Edits to a helical minibinder against a MerR-family regulator

A lone phenylalanine was the only aromatic residue in the binding site, a mostly helical strip rich in leucine, isoleucine and methionine. The target was a MerR-family transcriptional regulator from Candidatus Dependentiae, or possibly one domain of it. All structures here were predicted, and every verdict on binding was computed from them rather than measured.

Target sequence: MKRKKGYFSISAVAKMFSVHQQTIRLYEKEGLINPKRSSGNTRLFSEEDVDRLEEVIYLTHKLGINLAGVEMILKLQKQIKKMQTDMNALFKKLQKELSDESEMHKQIIKEAANKISEVKKRKKVALSPENVLKNLE

Starting binder: MSRRREESRREILREIIEILERREELIVELEDALNDELSDEYREKLAEAENMRDYYSRKLEEL

Predicted starting complex, target first:
């Protein structure tokens, strides 16, 4: 029986991933997870917290990465996500600079942004330089 | 088009190229940290960033 309130207790997540509660407390102490606390000071794990805990456990238990390495990986992932946000903001600025020009220029910028999204969905077959270049041209 | 708008476009393109280069670097660092266990999603992001950087570099040269 998982959750009825959208939050999990520490005992529920420990059982879910077959780890000791003290392991989860260590991850919190090291800043790798940050669950909220109830008014009674009980840890409340959201679905996002559970997903992050699952990744931390995968990195430590399956890949054998120490906690310092896990922290670095999580920071890198966050930075990569932030760069996509920054890039989207720059696309909006470029589109604004083209607002007084032809619709063709606006279409080119929009197509470049859409290609990033479309490649995610289109290919598992093989991304080779030749296939990627064909798609760009 | 005004000189100010043309220079603003060049700066925006340079910023896009820099972000793409930085993203490529971060994905390579992530691959190293994962003992070369990079997911297909990040491999696709790396290829996209490389191709987009080439595209915008050509556009910057055209201005």

The binder had 63 residues in two helices, with the first making most of the contacts. Each step edited the binder's template, meaning the best design so far.

Predicted affinity after I12R and E37A stood far below that of the template, and the complex could not be modelled reliably. The binder's Ile12, in the first helix, had rested against the target's Lys93 and Leu94, while Glu37, in the loop, only grazed Leu63. A charge beside a lysine and a leucine was the likelier culprit, though it was not tested alone.

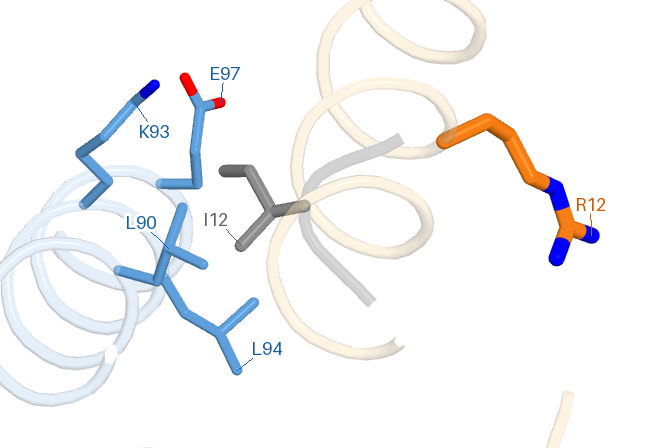
I12R overlaid on the earlier pose near Leu90, Lys93, Leu94 and Glu97, with the old side chain gray, the new one orange and target residues blue. Here and below, any dashes link polar atoms that lie close in one sampled model; a bond that most other predictions lack is treated as absent in the text.

It seemed from the prediction that E44I left affinity higher. The binder's Glu44, in the second helix, had brushed the target's Lys120, and the isoleucine found no lasting partner, so the contacts did not explain the gain. E44I entered the template.

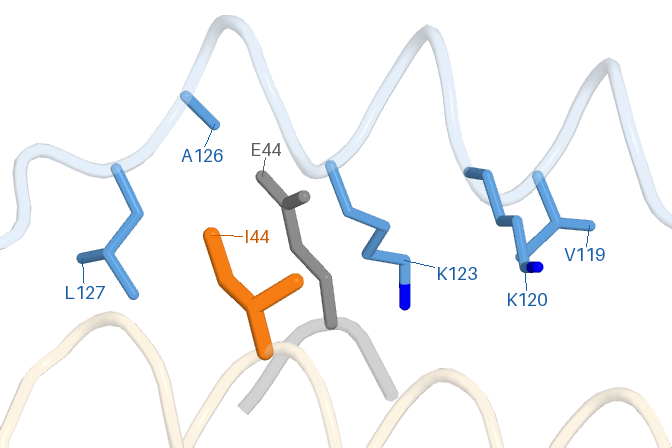
E44I near the target's Val119, Lys120, Lys123, Ala126 and Leu127.

M1L, I12E and Y56F were predicted to be very detrimental to binding, leaving no trustworthy pose. The binder's terminal Met1 and second-helix Tyr56 had only skimmed the target's Glu101 and Phe91. With both charges at position 12 now tried in failed variants, the target's Leu94 probably favored a nonpolar neighbor.

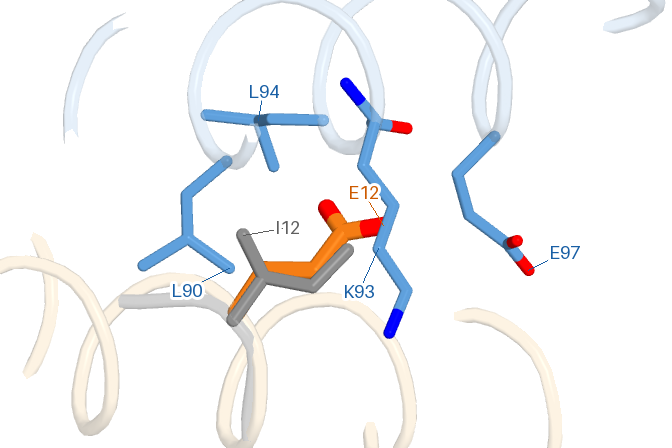
I12E overlaid on the earlier pose near the target's Leu90, Lys93, Leu94 and Glu97.

The variant with S8L, E29K and D40G had much lower computed affinity, and its placement was uncertain. In the binder's first helix, Ser8 had hydrogen-bonded to the target's Glu97, which a leucine side chain cannot do, and Glu29 had lain against Leu76. Asp40 had no regular partner, but glycine could have loosened the second helix.

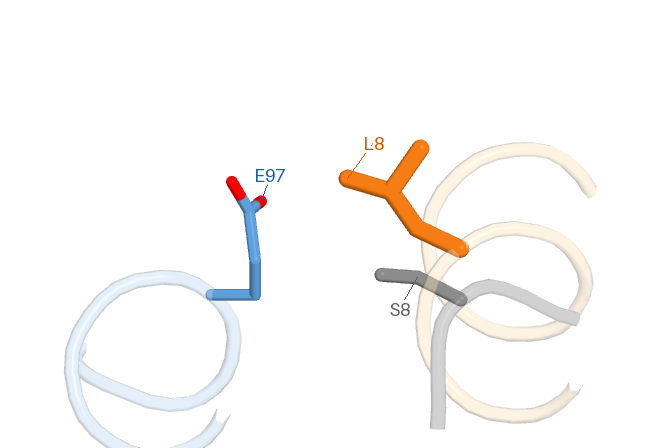
S8L beside the target's Glu97.

Modelled affinity after R23A, L26Q and L38E fell far below the template's, with no dependable complex. Midway along the first helix, the binder's Arg23 had touched the target's Ile80 and hydrogen-bonded to Gln84, while Leu26 covered Gln79, Ile80 and Met83. Shortening one and making the other polar plausibly stripped this largely greasy patch. Leu38, in the binder's loop, had made no regular contact.

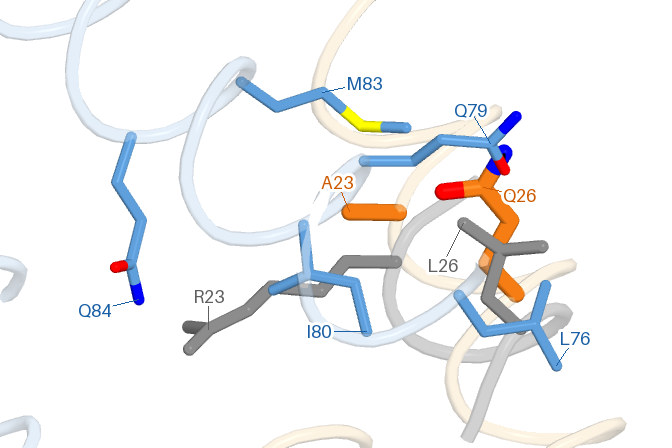
L26Q and R23A near the target's Leu76, Gln79, Ile80, Met83 and Gln84.

E41P, E48R and M52K appeared to leave predicted affinity much lower, and the binder could not be placed with confidence. Of these second-helix positions, only Met52 had reached the target, lightly, at Met87 and Ile116. A charge near those nonpolar residues, or a proline in the helix, might have been responsible.

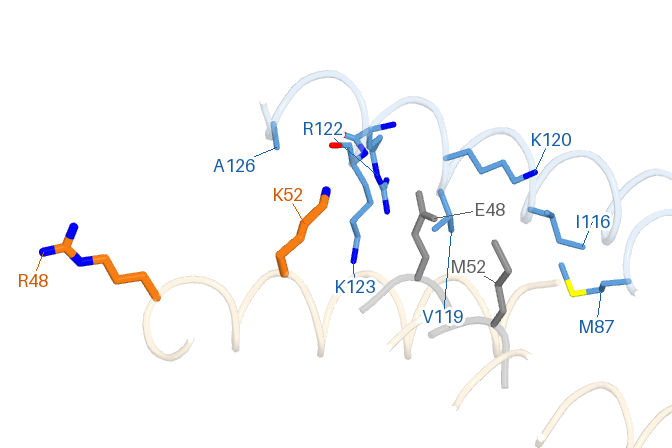
M52K and E48R overlaid on the earlier pose near target residues including Met87, Ile116 and Lys120.

I27N, E41Q and Y55F were predicted to harm binding severely, again without a credible pose. The binder's first-helix Ile27 had leaned on the target's Ile80, whereas Glu41 and Tyr55 had no consistent partners. Asparagine, being polar and a poor helix former, was a reasonable but unproven suspect.

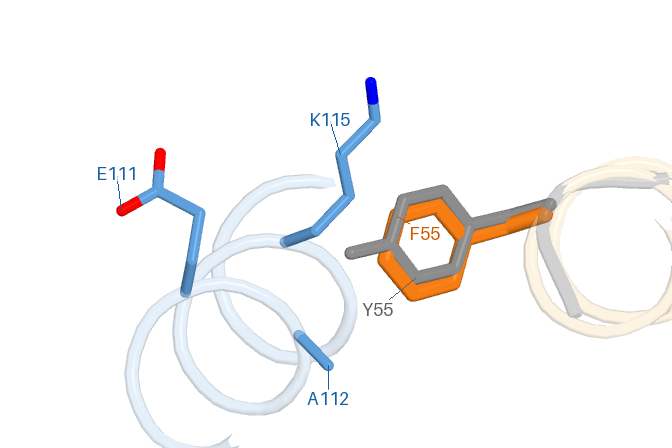
Y55F overlaid on the earlier pose near the target's Glu111, Ala112 and Lys115.

For the variant with E15Q, R23W and E41P, computed affinity was lower. The binder's Gln15 kept the glutamate's contact with the target's Leu90, and Pro41 stayed clear of the interface. Trp23 lay against Ile80 and Met83 but lacked arginine's hydrogen bond to Gln84. The binder moved, and although its Arg5 gained a salt bridge to Glu97, its Ile27 and Tyr42 left Ile80 and its Leu30 left Ile73.

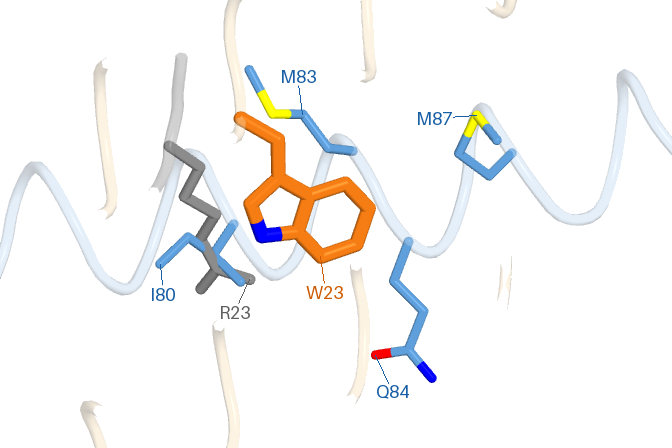
R23W near the target's Ile80, Met83, Gln84 and Met87, with the old binder overlaid on the new pose.

Expected affinity after R5A, E41Q and E48Y stood far below the template's, and no reliable pose emerged. Early in the first helix, the binder's Arg5 had formed salt bridges with the target's Asp100 and Glu101 and a hydrogen bond to the Glu97 backbone. Alanine could supply none of these, which probably mattered more than replacing two glutamates that lacked stable contacts.

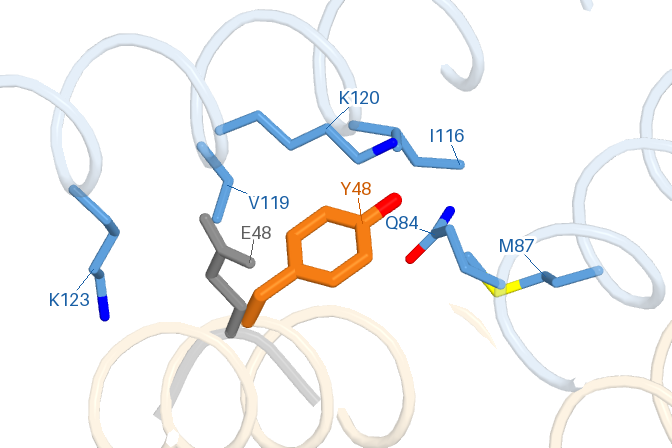
E48Y overlaid on the earlier pose near target residues including Gln84, Met87 and Ile116.

The prediction suggested that L26T, E29Q and A33L, late in the first helix, left affinity higher. The binder's Leu33 reached the target's Met72 as well as Ile73, which alanine had already touched. The smaller Thr26 gave up Gln79 and Met83, kept Ile80 and added Leu76, which Gln29 now only brushed. As the binder resettled, its Leu13 met Leu94, Ile12 replaced Ile19 against Leu90, and Arg23 hydrogen-bonded to the Ile80 backbone. Fuller nonpolar coverage may have helped, but no edit could be credited alone. All three joined the template.

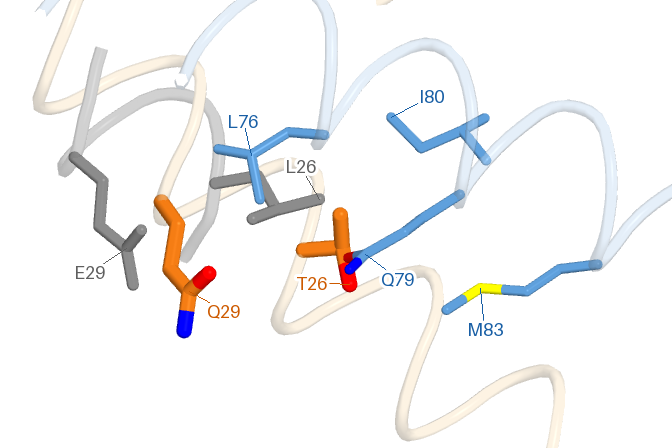
L26T and E29Q near the target's Leu76, Gln79, Ile80 and Met83.

R9V and I19L, also in the first helix, were predicted to benefit binding. The binder's Val9 traded arginine's salt bridge with the target's Glu97 for simple packing against it. Leu19 kept isoleucine's partners, Met83, Asp86 and Met87, while a change of pose drew Ile12 off Leu90. Leucine might have fitted the methionines better, but the contacts gave no clear reason. Both edits were carried forward.

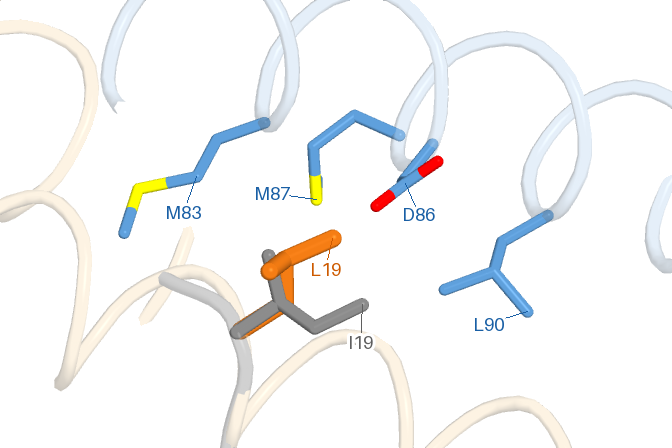
I19L near the target's Met83, Asp86, Met87 and Leu90.

The variant with R23W, I27N and E61A had lower modelled affinity. The binder's Trp23 retained the target's Met83 but lost the hydrogen bonds to Gln84 and the Ile80 backbone. Asn27 still touched Ile80, and Ala61, near the chain's end, had no regular partner. In the altered pose, the binder's Thr26 gained Met83 while Tyr42 left Ile80.

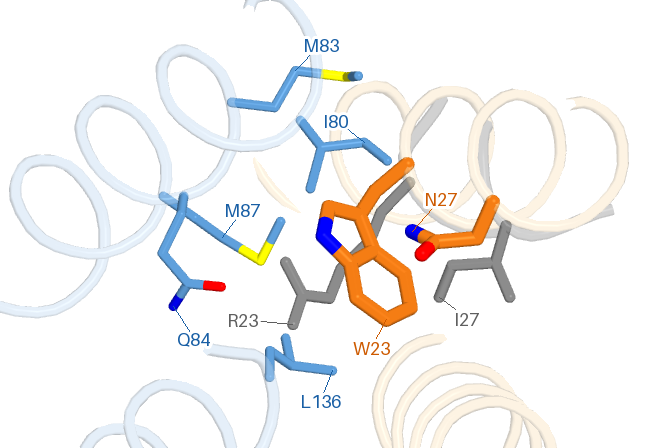
R23W and I27N near the target's Ile80, Met83, Gln84, Met87 and Leu136, with the old binder overlaid on the new pose.

Predicted affinity after R23W and E48R stood below the template's. This time the binder's Trp23 kept the hydrogen bond to the target's Ile80 backbone and lay against Ile80 and Met83, yet the bond to Gln84 was gone. New contacts from Arg48 to Asn135 and from Thr26 to Met83 apparently did not compensate.

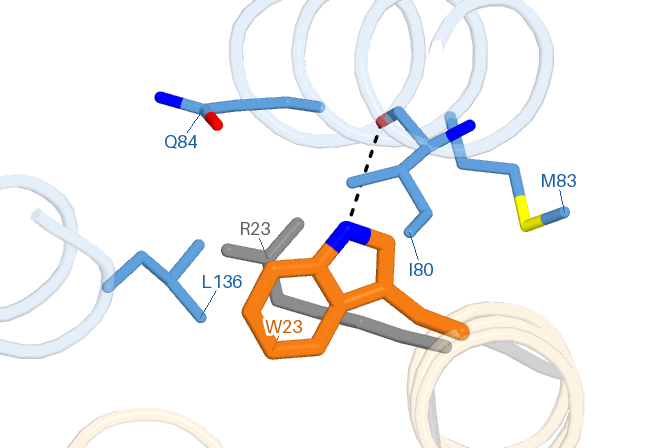
R23W near the target's Ile80, Met83, Gln84 and Leu136, with the old binder overlaid on the new pose.

R23W, D32A and K45A seemed to leave computed affinity about where it was, and the template was kept. The binder's Ala32 made no regular contact, and Ala45 grazed the target's Ala112. In a rearranged complex, Trp23 lost arginine's hydrogen bonds but spread across Ile80, Met83, Gln84, Ile109 and Ala113, while Ile27 moved from Ile80 to Ile116. The wider burial perhaps offset the losses, which included Ser8's bond to Glu97.

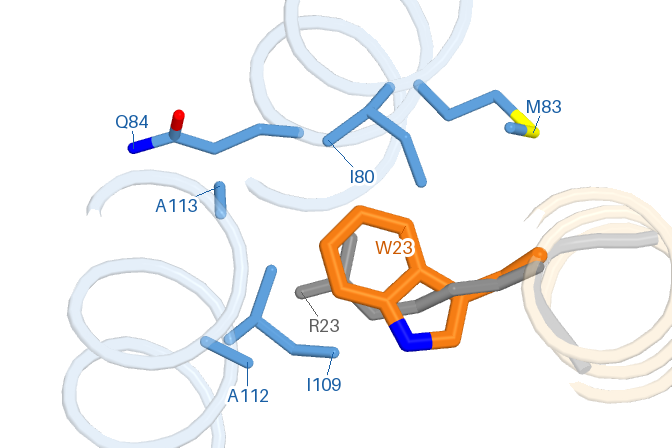
R23W near the target's Ile80, Met83, Gln84, Ile109, Ala112 and Ala113, with the old binder overlaid on the new pose.

R23W and M52K were predicted to be detrimental to binding. The binder's Met52, which by now rested on the target's Phe91, became a lysine that hydrogen-bonded to Gln84 instead. Trp23 touched Ile80, Met83 and Gln84 without hydrogen bonds. The repositioned binder picked up Met104 and Ile108, but its Ser8 lost Glu97, and its Ile27 and Tyr42 lost Ile80.

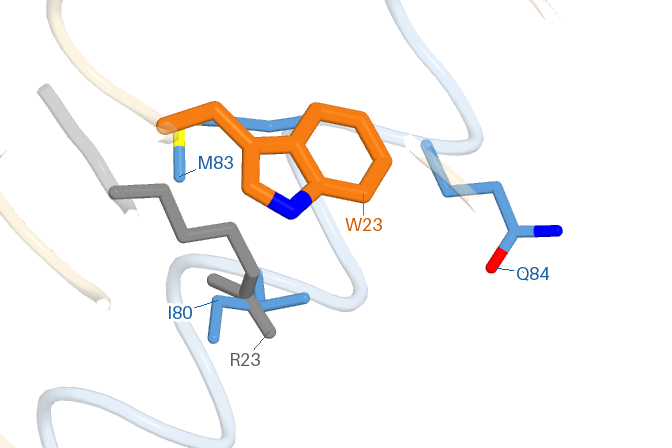
R23W near the target's Ile80, Met83 and Gln84, with the old binder overlaid on the new pose.

For the variant with E41K, E48R and M52K, expected affinity was much lower. None of the new positive side chains held on to the target, and Phe91 lost its methionine partner. The binder shifted, breaking the hydrogen bonds from its Ser8 to Glu97 and its Arg23 to the Ile80 backbone, and pulling Tyr42 off Ile80. Repulsion from the lysine-rich target may have contributed.

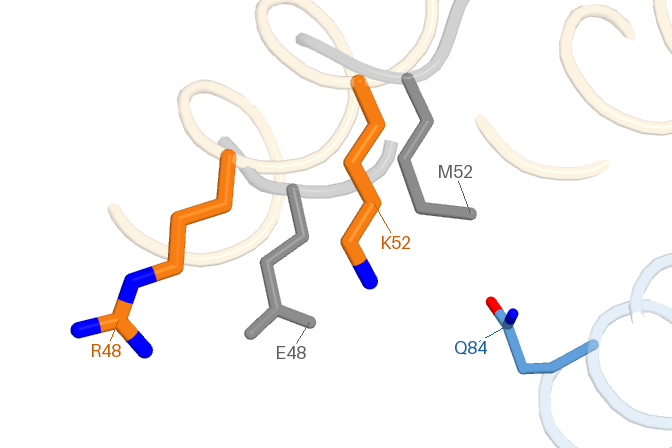
M52K and E48R with the target's Gln84, the old binder overlaid on the new pose.

Modelled affinity after R23W alone stood below the template's. The binder's tryptophan lay against the target's Ile80 and Met83 but bonded to neither Gln84 nor the Ile80 backbone, and new contacts from Met1 to Glu101 and Arg5 to Asp100 did not make up for it. The isolated edit suggested that arginine's flexible stem and hydrogen-bonding tip suited this partly polar spot better than a rigid ring.

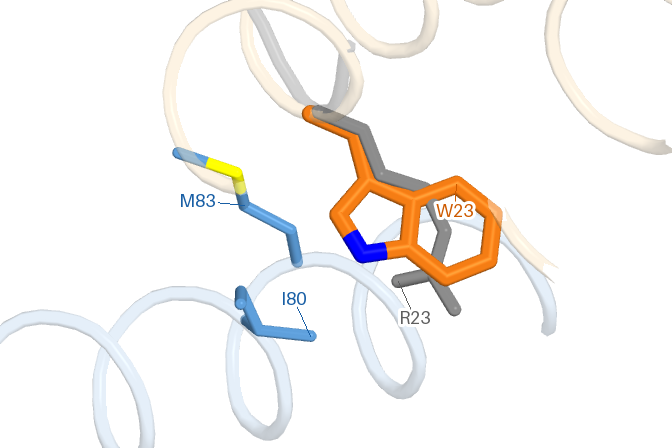
R23W near the target's Ile80 and Met83, with the old binder overlaid on the new pose.

S8R and M52K appeared to leave predicted affinity far lower. The binder's Arg8 replaced serine's hydrogen bond to the target's Glu97 with a salt bridge, while Lys52 gave up Phe91 and found no lasting substitute. The binder slid, and its Arg23 lost the bond to the Ile80 backbone. Every variant containing M52K had fared worse, which cast suspicion on a charge there, although it always came with other edits.

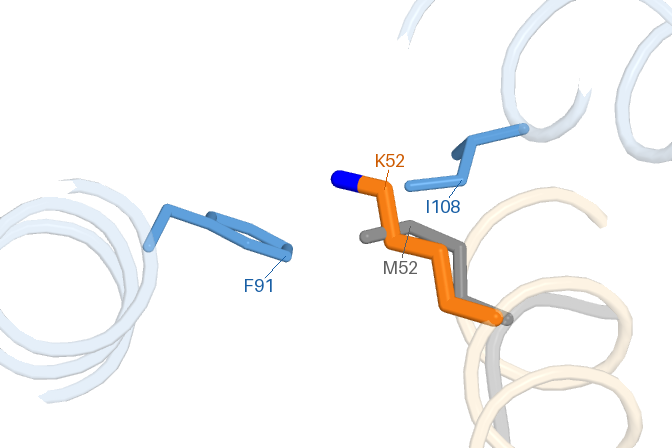
M52K with the target's Phe91 and Ile108, the old binder overlaid on the new pose.

The best design carried R9V, I19L, L26T, E29Q, A33L and E44I. It was predicted to bind far better than the starting binder, with a confidently modelled interface.

Final binder: MSRRREESVREILREIIELLERREETIVQLEDLLNDELSDEYRIKLAEAENMRDYYSRKLEEL

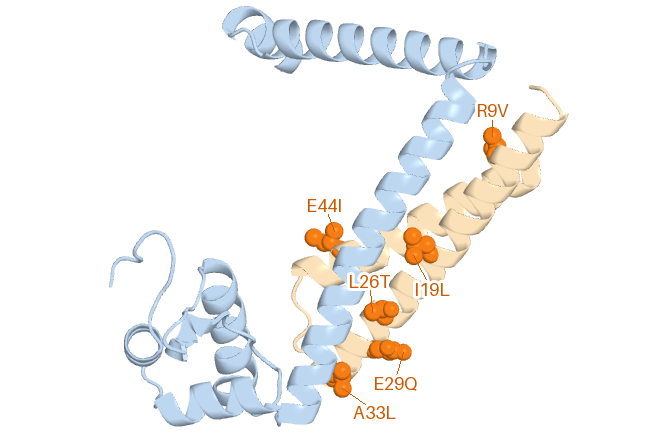
The final complex, with the target pale blue, the binder pale orange and side chains that differ from the start as orange spheres.

The predictions favored a long, mostly nonpolar helix face laid along the target from Met72 to Leu94. The binder's Leu30, Leu33 and Leu34 covered the region around the target's Ile73, and Thr26, Ile27 and Tyr42 surrounded Ile80. Leu19 and Leu20 met Met87, while Ile12, Leu13 and Ile16 covered the stretch from Leu90 to Leu94. Met52 and Tyr56 flanked Phe91 from the second helix.

The favored polar anchors were the binder's Arg5 and small Ser8 at the target's acidic end, around Glu97, and Arg23 at Gln84 and the Ile80 backbone. Position 9 did not need its salt bridge. The clearest edit to avoid was tryptophan at 23, which at best broke even. On weaker evidence from combined edits, the predictions also discouraged charges at 12 or 52, asparagine at 27, bulk at 8, alanine at 5, the R23A and L26Q pair, and added positive charge along the second helix.